The target was the DUF2577 domain-containing protein from Butyricicoccus.

Target sequence: MDNTYSGLAAAMNPRADPTDGFAIGFVTALAPLTVQMGDQTYYGDEITVARQLIERTEEVTPVSWQTSPQTCTASHAHDIPQNRVQLIIHSPLRTGQRVLILPKADQQSIYLVDILP

Starting minibinder sequence: GARERAIEIRLLDPESEEEEEAFTEFFRNVAEENDREPVKTPDGADLDPEEIGIYVYENTVVLEAENASRRTWERLLAFADFLLALLQRLNQ

Backbone model:
């Protein structure tokens, strides 16, 4: 009874956990993104993903490098249409990963904070 | 447990074989140069060739980092940005 009561009380009262609220989840699917934490499953709009973990398309940001090719080999660049070249940064999220999550105050959604080893 | 990260540089809606060939050849040259003599970042550090891969397809280049440190990943992003800026300057 005591072990069962203690587990049930904790499950029924999230405030009974005195920790900082972070938890471990597992990525179970990607389309839509799905994370399982214990008996709870969150997916889609219920998950707010940290920026470094999402796929994103970026426009070119000029950087300063000390080398600049000036050879005929570099002449191929003249035929490349800059306005139709796109940089895509892919999400590192994969099915089966352990992830660090932070449940939101509404207890119905989570932040996905980072991937764990 | 290490993260796998990837960047694509993609040629959208190629209008001719010449555009695809120019794109492919430019990035194949980049990949070959990096294999022989790694490109240095502005702070003088090399991209770690053991942690990154550069793969060139018909209208897509994939830059991968497997088991790469955060710093190596940031350098790979900067390298991708540099390559696009270089293309912009060469097309002036």
């Amino acid at each position: 009874m005591d072990n069962t009561y203690s587990g049930l009380a904790a499950a029924m009262n999230p405030r009974a956990d005195p920790t900082d609220g972070f938890a471990i989840g597992f990525v179970t699917a990607l389309a839509p993104l799905t994370v399982q934490m214990g008996d709870q499953t969150y997916y889609g709009d219920e998950i707010t993903v940290a920026r470094q973990l999402i796929e994103r398309t970026e426009e070119v940001t000029p950087v300063s490098w000390q080398t600049s090719p000036q050879t005929c080999t570099a002449s191929h660049a003249h035929d490349i249409p800059q306005n139709r070249v796109q940089l895509i940064i892919h999400s590192p999220l994969r099915t089966g990963q352990r992830v660090l999550i932070l449940p939101k105050a509404d207890q119905q959604s989570i932040y996905l904070v980072d991937i764990l080893p | 447990g290490a993260r796998e990260r990837a960047i694509e540089i993609r040629l959208l809606d190629p209008e001719s074989e010449e555009e695809e060939e120019a794109f492919t050849e430019f990035f194949r040259n980049v990949a070959e140069e990096n294999d022989r003599e790694p490109v240095k970042t502005p702070d003088g550090a090399d991209l770690d060739p053991e942690e990154i891969g550069i793969y060139v397809y018909e209208n897509t280049v994939v830059l991968e980092a497997e088991n790469a440190s955060r710093r190596t990943w940031e350098r790979l992003l900067a390298f991708a940005d540099f390559l696009l800026a270089l293309l912009q300057r060469l097309n002036q």

All structures and binding effects described here were computed, and none was measured.

The first trial introduced Glu8Trp into the binder's first strand, and the variant ranked worse than the starting design. Glu8 had paired its backbone with target Ile88, packed against target Ile88 and His90, and hydrogen-bonded to that histidine. The tryptophan variant could not be placed reliably on the target. A bulky ring may have been a poor replacement for a flexible hydrogen-bond acceptor, and the starting design remained the parent sequence.

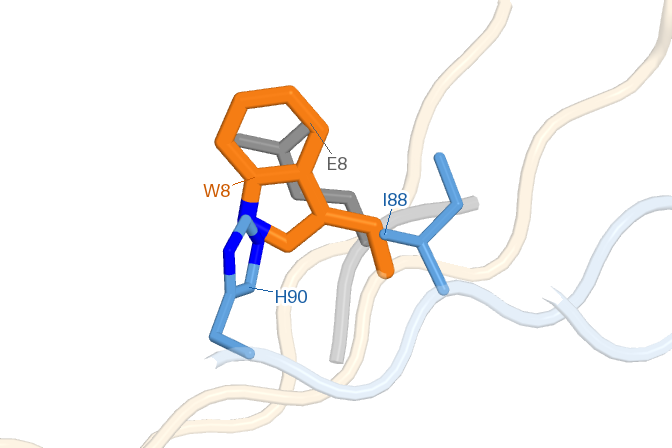
Glu8Trp beside target Ile88 and His90, with the old side chain in gray, the new one in orange and target residues in blue. Each close-up shows one of several predicted models, with close polar atoms joined by dashes; the description keeps to bonds found in a majority of the models.

Trial 2 combined Glu15Gln, Phe26Val and Ala80Phe, for a predicted loss. In the parent sequence, Glu15 formed a salt bridge with target Arg84, Phe26 lay against target Ala77 and Ile80, and Ala80 only grazed target Leu87. No dependable binding mode emerged for the variant. Lost charge, reduced hydrophobic packing or crowding could each have contributed, and the set was discarded.

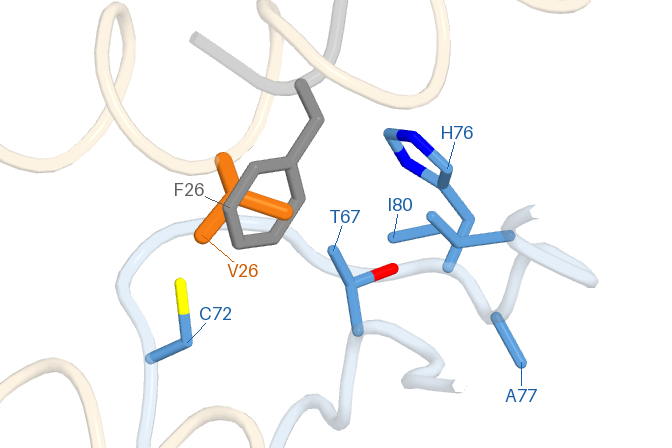
Phe26Val with target Thr67, Cys72, His76, Ala77 and Ile80.

In trial 3, Trp73Leu in the binder's second helix was predicted to strengthen binding. The tryptophan had rested on target Ile89, whereas the leucine met target Pro92 in a shifted pose. Binder Glu4, Arg70 and Leu84 gained packing against target Arg94, Gln52 and Val85, respectively. Binder Arg3 lost its contacts with target Asp114 and Ile115, and binder Ala6 its packing against target His90. The smaller hydrophobic side chain may have let the helix settle more favorably. This variant became the parent sequence.

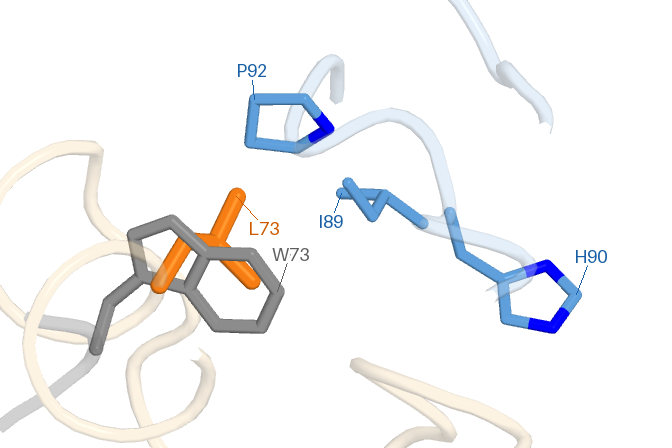
Trp73Leu near target Ile89, His90 and Pro92, with the old binder laid onto the new pose.

Glu15Leu, Glu19Asp and Phe23Asn, tested together in trial 4, ranked far worse and were dropped. Binder Glu15 had held a salt bridge to target Arg84, while Glu19 only brushed target Asp79 and Pro81, and Phe23 only brushed target Val85. The variant's position on the target was uncertain. Leucine cannot form the salt bridge, and a polar replacement for Phe23 might have disturbed the binder's own packing, but the trial did not separate these effects.

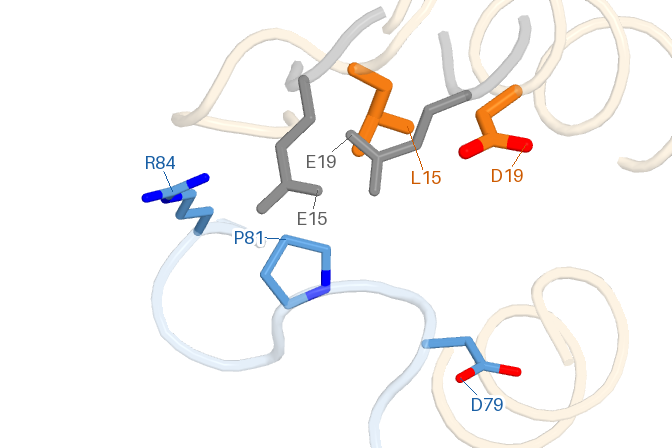
Glu19Asp and Glu15Leu near target Asp79, Pro81 and Arg84, with the variant laid onto the earlier pose.

Trial 5 paired Ala6Val with Glu18Ala and produced a design more likely to bind, by the model. Val6 kept alanine's backbone hydrogen bond to target His90 and added packing against that residue. As the pose adjusted, binder Arg5 gained hydrogen bonds to target Gln52 and packing against target Pro92, while binder Glu4 lost its packing and salt bridge with target Arg94. Binder position 18 had no stable target contact before or after. Valine's branched side chain suits a strand and was the likelier contributor, although it was not tested alone. Both substitutions were carried forward.

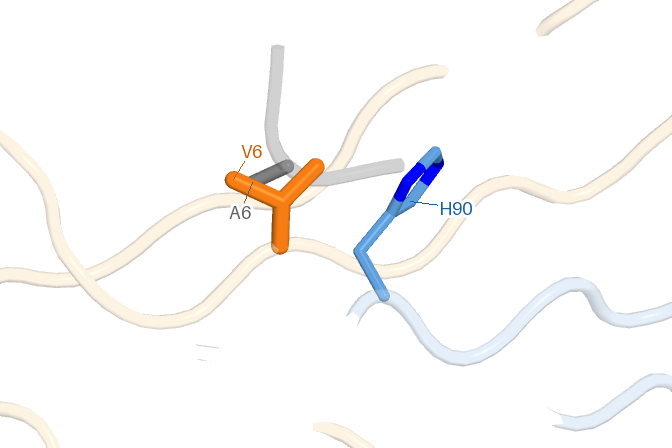
Ala6Val beside target His90.

The Glu8Tyr, Ala22His and Leu83Val substitutions of trial 6 gave a large predicted loss and were not retained. Binder Ala22 had made only glancing contact with target Asp79, and Leu83 had no persistent partner on the target, whereas Glu8 engaged target Ile88 and His90. As in trial 1, a variant with an aromatic residue at position 8 yielded no trustworthy complex. This suggested a preference for glutamate there, although the accompanying substitutions may also have mattered.

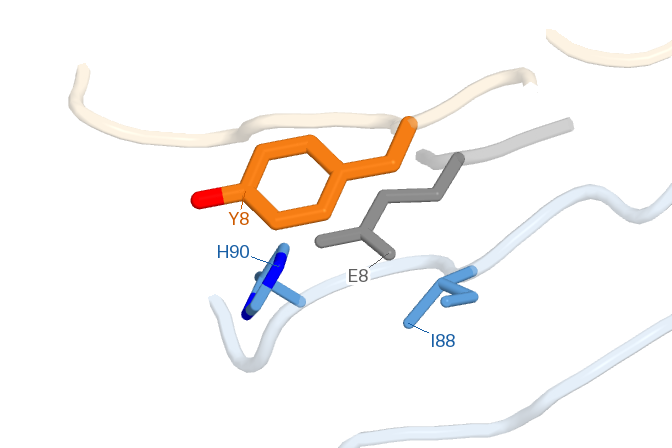
Glu8Tyr with target Ile88 and His90.

Trial 7 made the single substitution Ile9Leu, which ranked far worse. Isoleucine had packed against target Leu87, and leucine reached both target Val85 and Leu87. However, the binder moved, and its Arg5 lost the hydrogen bonds to target Gln52 and the packing against target Pro92. A restored salt bridge between binder Glu4 and target Arg94 evidently did not compensate. Isoleucine, which branches nearer the backbone, may have held the strand in better alignment, and it was kept.

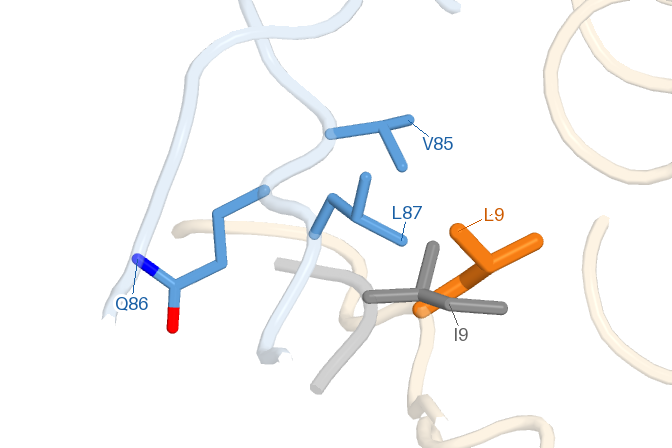
Ile9Leu alongside target Val85, Gln86 and Leu87.

With Leu84Ile, in trial 8, predicted binding was essentially unchanged. This second-helix position exchanged contact with target Trp65 for contact with target Val60, Val85 and Leu87. Elsewhere, binder Leu11 and Asn91 gained packing against target Arg84 and Ala77, respectively, and binder Glu19 moved from target Pro81 to Ile80. One set of hydrophobic contacts appeared to serve about as well as another, and the parent sequence retained Leu84.

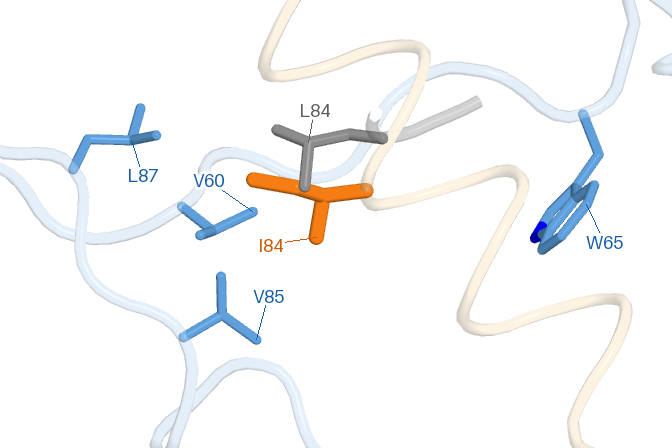
Leu84Ile among target Val60, Trp65, Val85 and Leu87.

In trial 9, Leu84Phe and Gln88Asn were predicted to weaken binding greatly. Both original binder residues had leaned on target Trp65, and the variant had no well-defined placement. The rigid ring may have crowded the interface, or the shorter asparagine may have fallen out of reach of the tryptophan. Neither substitution was adopted.

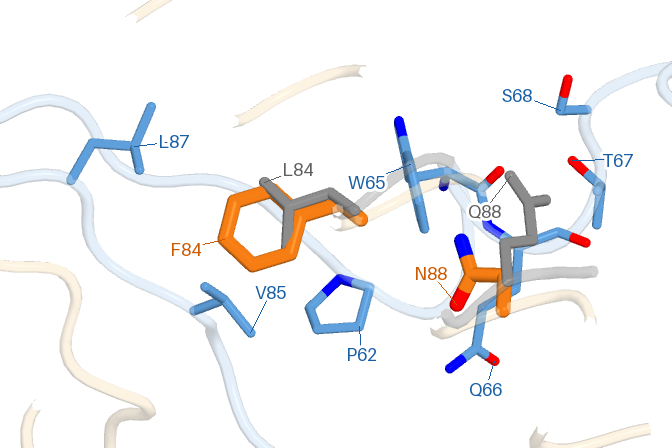
Gln88Asn and Leu84Phe, laid onto the earlier pose, with target residues including Trp65, Val85 and Leu87.

Trial 10 tested Arg10Tyr with Leu84Met, and the model judged the result much less likely to bind. Binder Arg10 had paired its backbone with target Gln86 and lain across target Ile88, while binder Leu84 contacted target Trp65. Either replacement could in principle have preserved such interactions, and without a reliable pose for the variant, the contacts did not explain the loss. The parent sequence was unchanged.

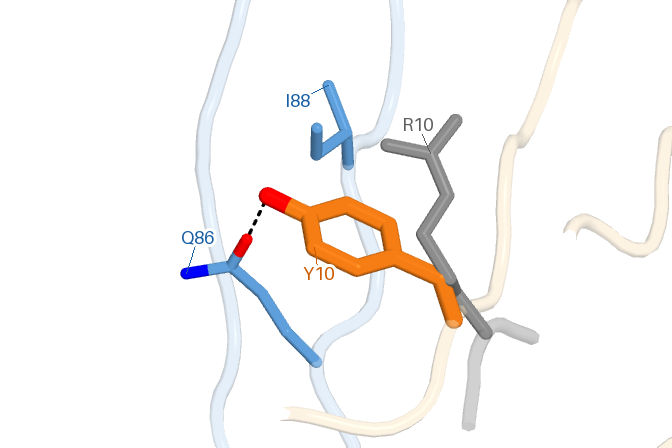
Arg10Tyr next to target Gln86 and Ile88.

Glu4Tyr, Asn29Ala and Leu84Tyr followed in trial 11 and ranked far worse. Tyr4 packed against target Arg94, which glutamate had only skimmed, and binder position 29 stayed out of steady contact. Tyr84 lost leucine's contact with target Trp65 and found no lasting replacement. In the altered pose, binder Arg5 lost a hydrogen bond to target Gln52, and binder Leu73 left target Gln52 and Ile89. Trials 9 to 11 were consistent with position 84 preferring a branched aliphatic side chain, although none isolated it. The set was rejected.

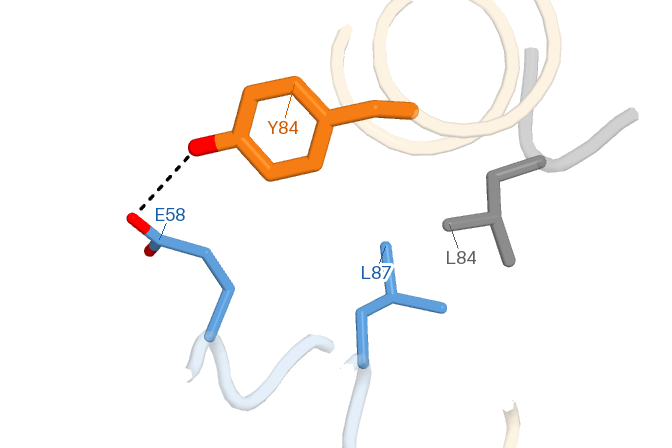
Leu84Tyr with target Glu58 and Leu87, the old binder being superimposed on the new pose.

Trial 12 changed the binder's N-terminal loop through Ala2Phe, Arg3Asn and Glu4Gly, giving a predicted gain. Arg3 had made only marginal contact with target Arg94, whereas Asn3 hydrogen-bonded to target Gln97 in a shifted pose. Phe2 lightly touched target Arg94, where alanine had made no stable contact, and Gly4 remained at the edge of target Pro92. The short amide may have suited its glutamine partner, perhaps helped by glycine's backbone freedom, but individual contributions were unresolved. All three substitutions entered the parent sequence.

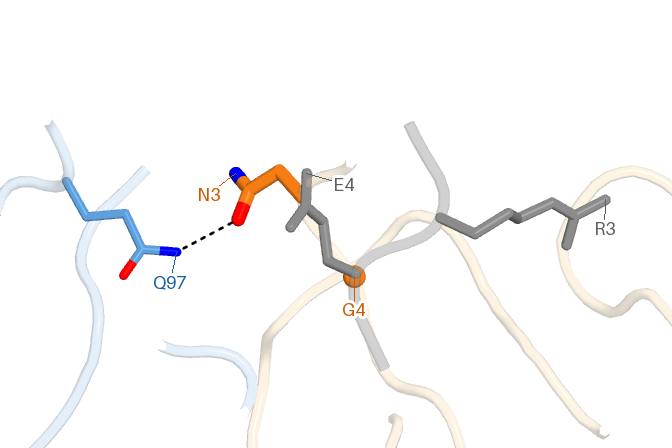
Arg3Asn and Glu4Gly near target Gln97, with the old binder laid onto the new pose.

In trial 13, Arg5Tyr, Ile7Val and Gln88Ala caused a large predicted loss. Tyr5 still packed against target Pro92 but lacked arginine's hydrogen bonds to the backbone and side chain of target Gln52. Val7 contacted target Leu87 as well as Ile89, Ala88 packed against the previously grazed target Val63, and binder Leu12, Asp13 and Glu15 gained contacts with target Arg84. Against this, the repositioned binder lost the packing of Glu8, Ile9 and Arg70 on target Ile88, Leu87 and Gln52, respectively. Release of Gln52 was a plausible cause, and the variant was set aside.

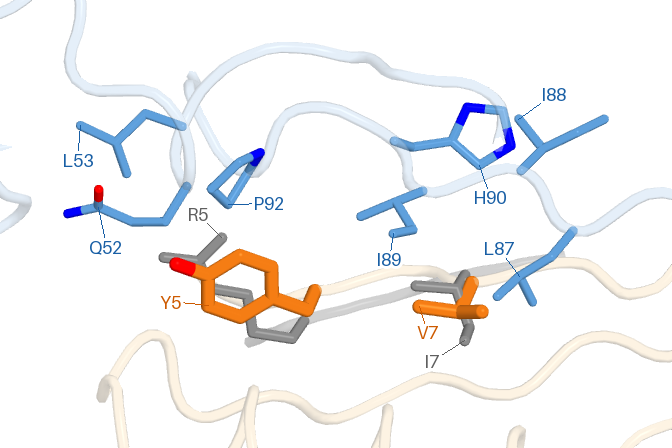
Arg5Tyr and Ile7Val with target residues including Gln52, Leu87, Ile89 and Pro92, the old binder being overlaid on the new pose.

Trial 14 combined Arg5Tyr with Asn29Arg and Ala31Ile, and it ranked far below the parent sequence. Binder positions 29 and 31 had no consistent target contact in either design. Tyr5 again kept target Pro92 and lost Gln52, and the pose shifted with the same packing losses at binder Glu8, Ile9 and Arg70. New contacts, including a hydrogen bond from the binder's Gly4 backbone to target Arg94, did not make up the difference. The recurring pattern pointed to the shared substitution, and nothing was carried forward.

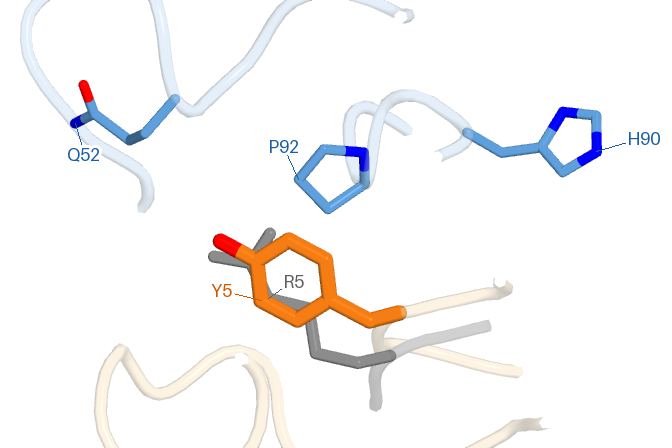
Arg5Tyr beside target Gln52, His90 and Pro92, with the old binder laid onto the new pose.

Arg5Leu, made alone in trial 15, was predicted to weaken binding sharply. Leucine kept none of arginine's interactions with target Gln52 and Pro92, and binder Arg70 also left Gln52 as the pose changed. Binder Ile7 gained contact with target Leu87, as did binder Leu11 and Leu12 with target Arg84. Together with the tyrosine variants, this implied that position 5 depended on arginine's reach and hydrogen-bond donors. Arg5 was retained.

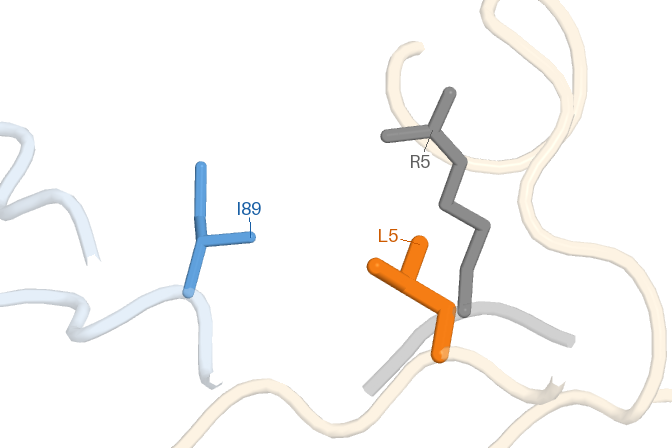
Arg5Leu and target Ile89, with the old binder superimposed on the new pose.

Trial 16 introduced Leu73Val, which left the design far less likely to bind, by the model. Leucine had packed against target Gln52 and Ile89, whereas valine made no sustained target contact. The binder shifted, losing an Arg5 hydrogen bond and Arg70 packing at target Gln52, while its Asp13, Glu15 and Glu19 gained contacts with target Arg84. Read with trial 3, this suggested a preferred size at position 73, with tryptophan too bulky and valine too short. The parent sequence kept leucine.

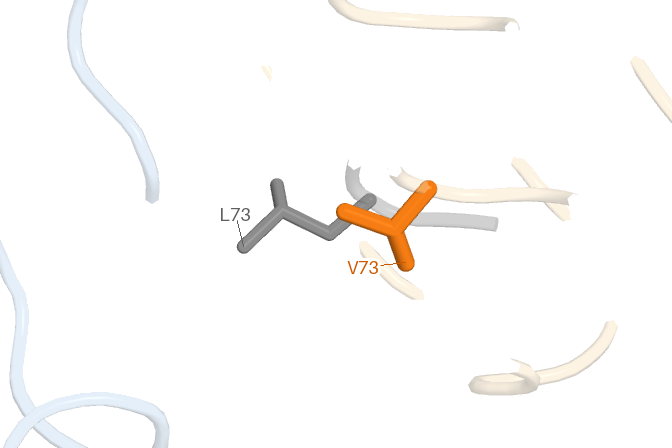
Leu73Val with the old binder laid onto the new pose and no target residue close enough to be drawn.

The best design overall came from trial 12 and carried Ala2Phe, Arg3Asn, Glu4Gly, Ala6Val, Glu18Ala and Trp73Leu. It ranked far better than the starting design, and its interface was predicted with confidence.

Final sequence: GFNGRVIEIRLLDPESEAEEEAFTEFFRNVAEENDREPVKTPDGADLDPEEIGIYVYENTVVLEAENASRRTLERLLAFADFLLALLQRLNQ

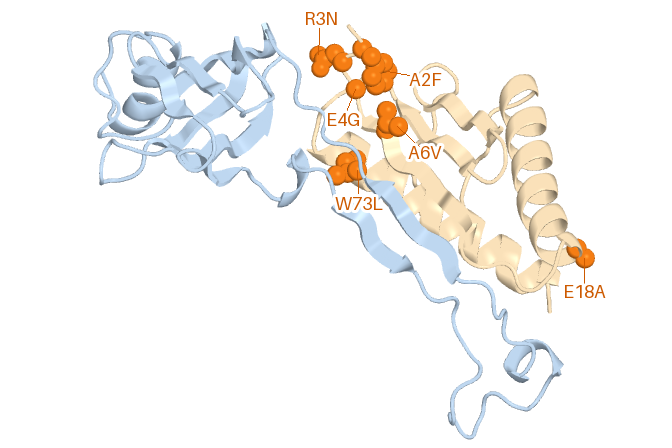
The final complex, with the target in pale blue, the binder in pale orange and side chains that differ from the start as orange spheres.

The predictions favored a binder strand running along the target, with the backbones of Val6, Glu8, Arg10 and Leu12 hydrogen-bonded to target His90, Ile88, Gln86 and Arg84, respectively. On that strand, they favored arginine at position 5 for target Gln52 and Pro92, valine at 6 and glutamate at 8 for target His90, and isoleucine at 9 for target Leu87. Binder Ile7 and Leu77 supplied hydrophobic packing against target Ile89, and the preferred loop offered Asn3 to target Gln97. In the second helix, the best arrangement placed a medium-sized leucine at 73 against target Gln52 and Ile89, Arg70 against target Gln52, and leucine at 84 against target Val85, with isoleucine also tolerated at 84.

The predictions disfavored leucine or tyrosine at binder position 5, aromatic residues at 8, leucine at 9, and tryptophan or valine at 73. Phenylalanine, methionine and tyrosine at 84 also fared poorly, though they were tested only in combinations. Extra contacts around target Arg84 did not offset a loosened hold on target Gln52, so the predictions favored keeping that anchor intact.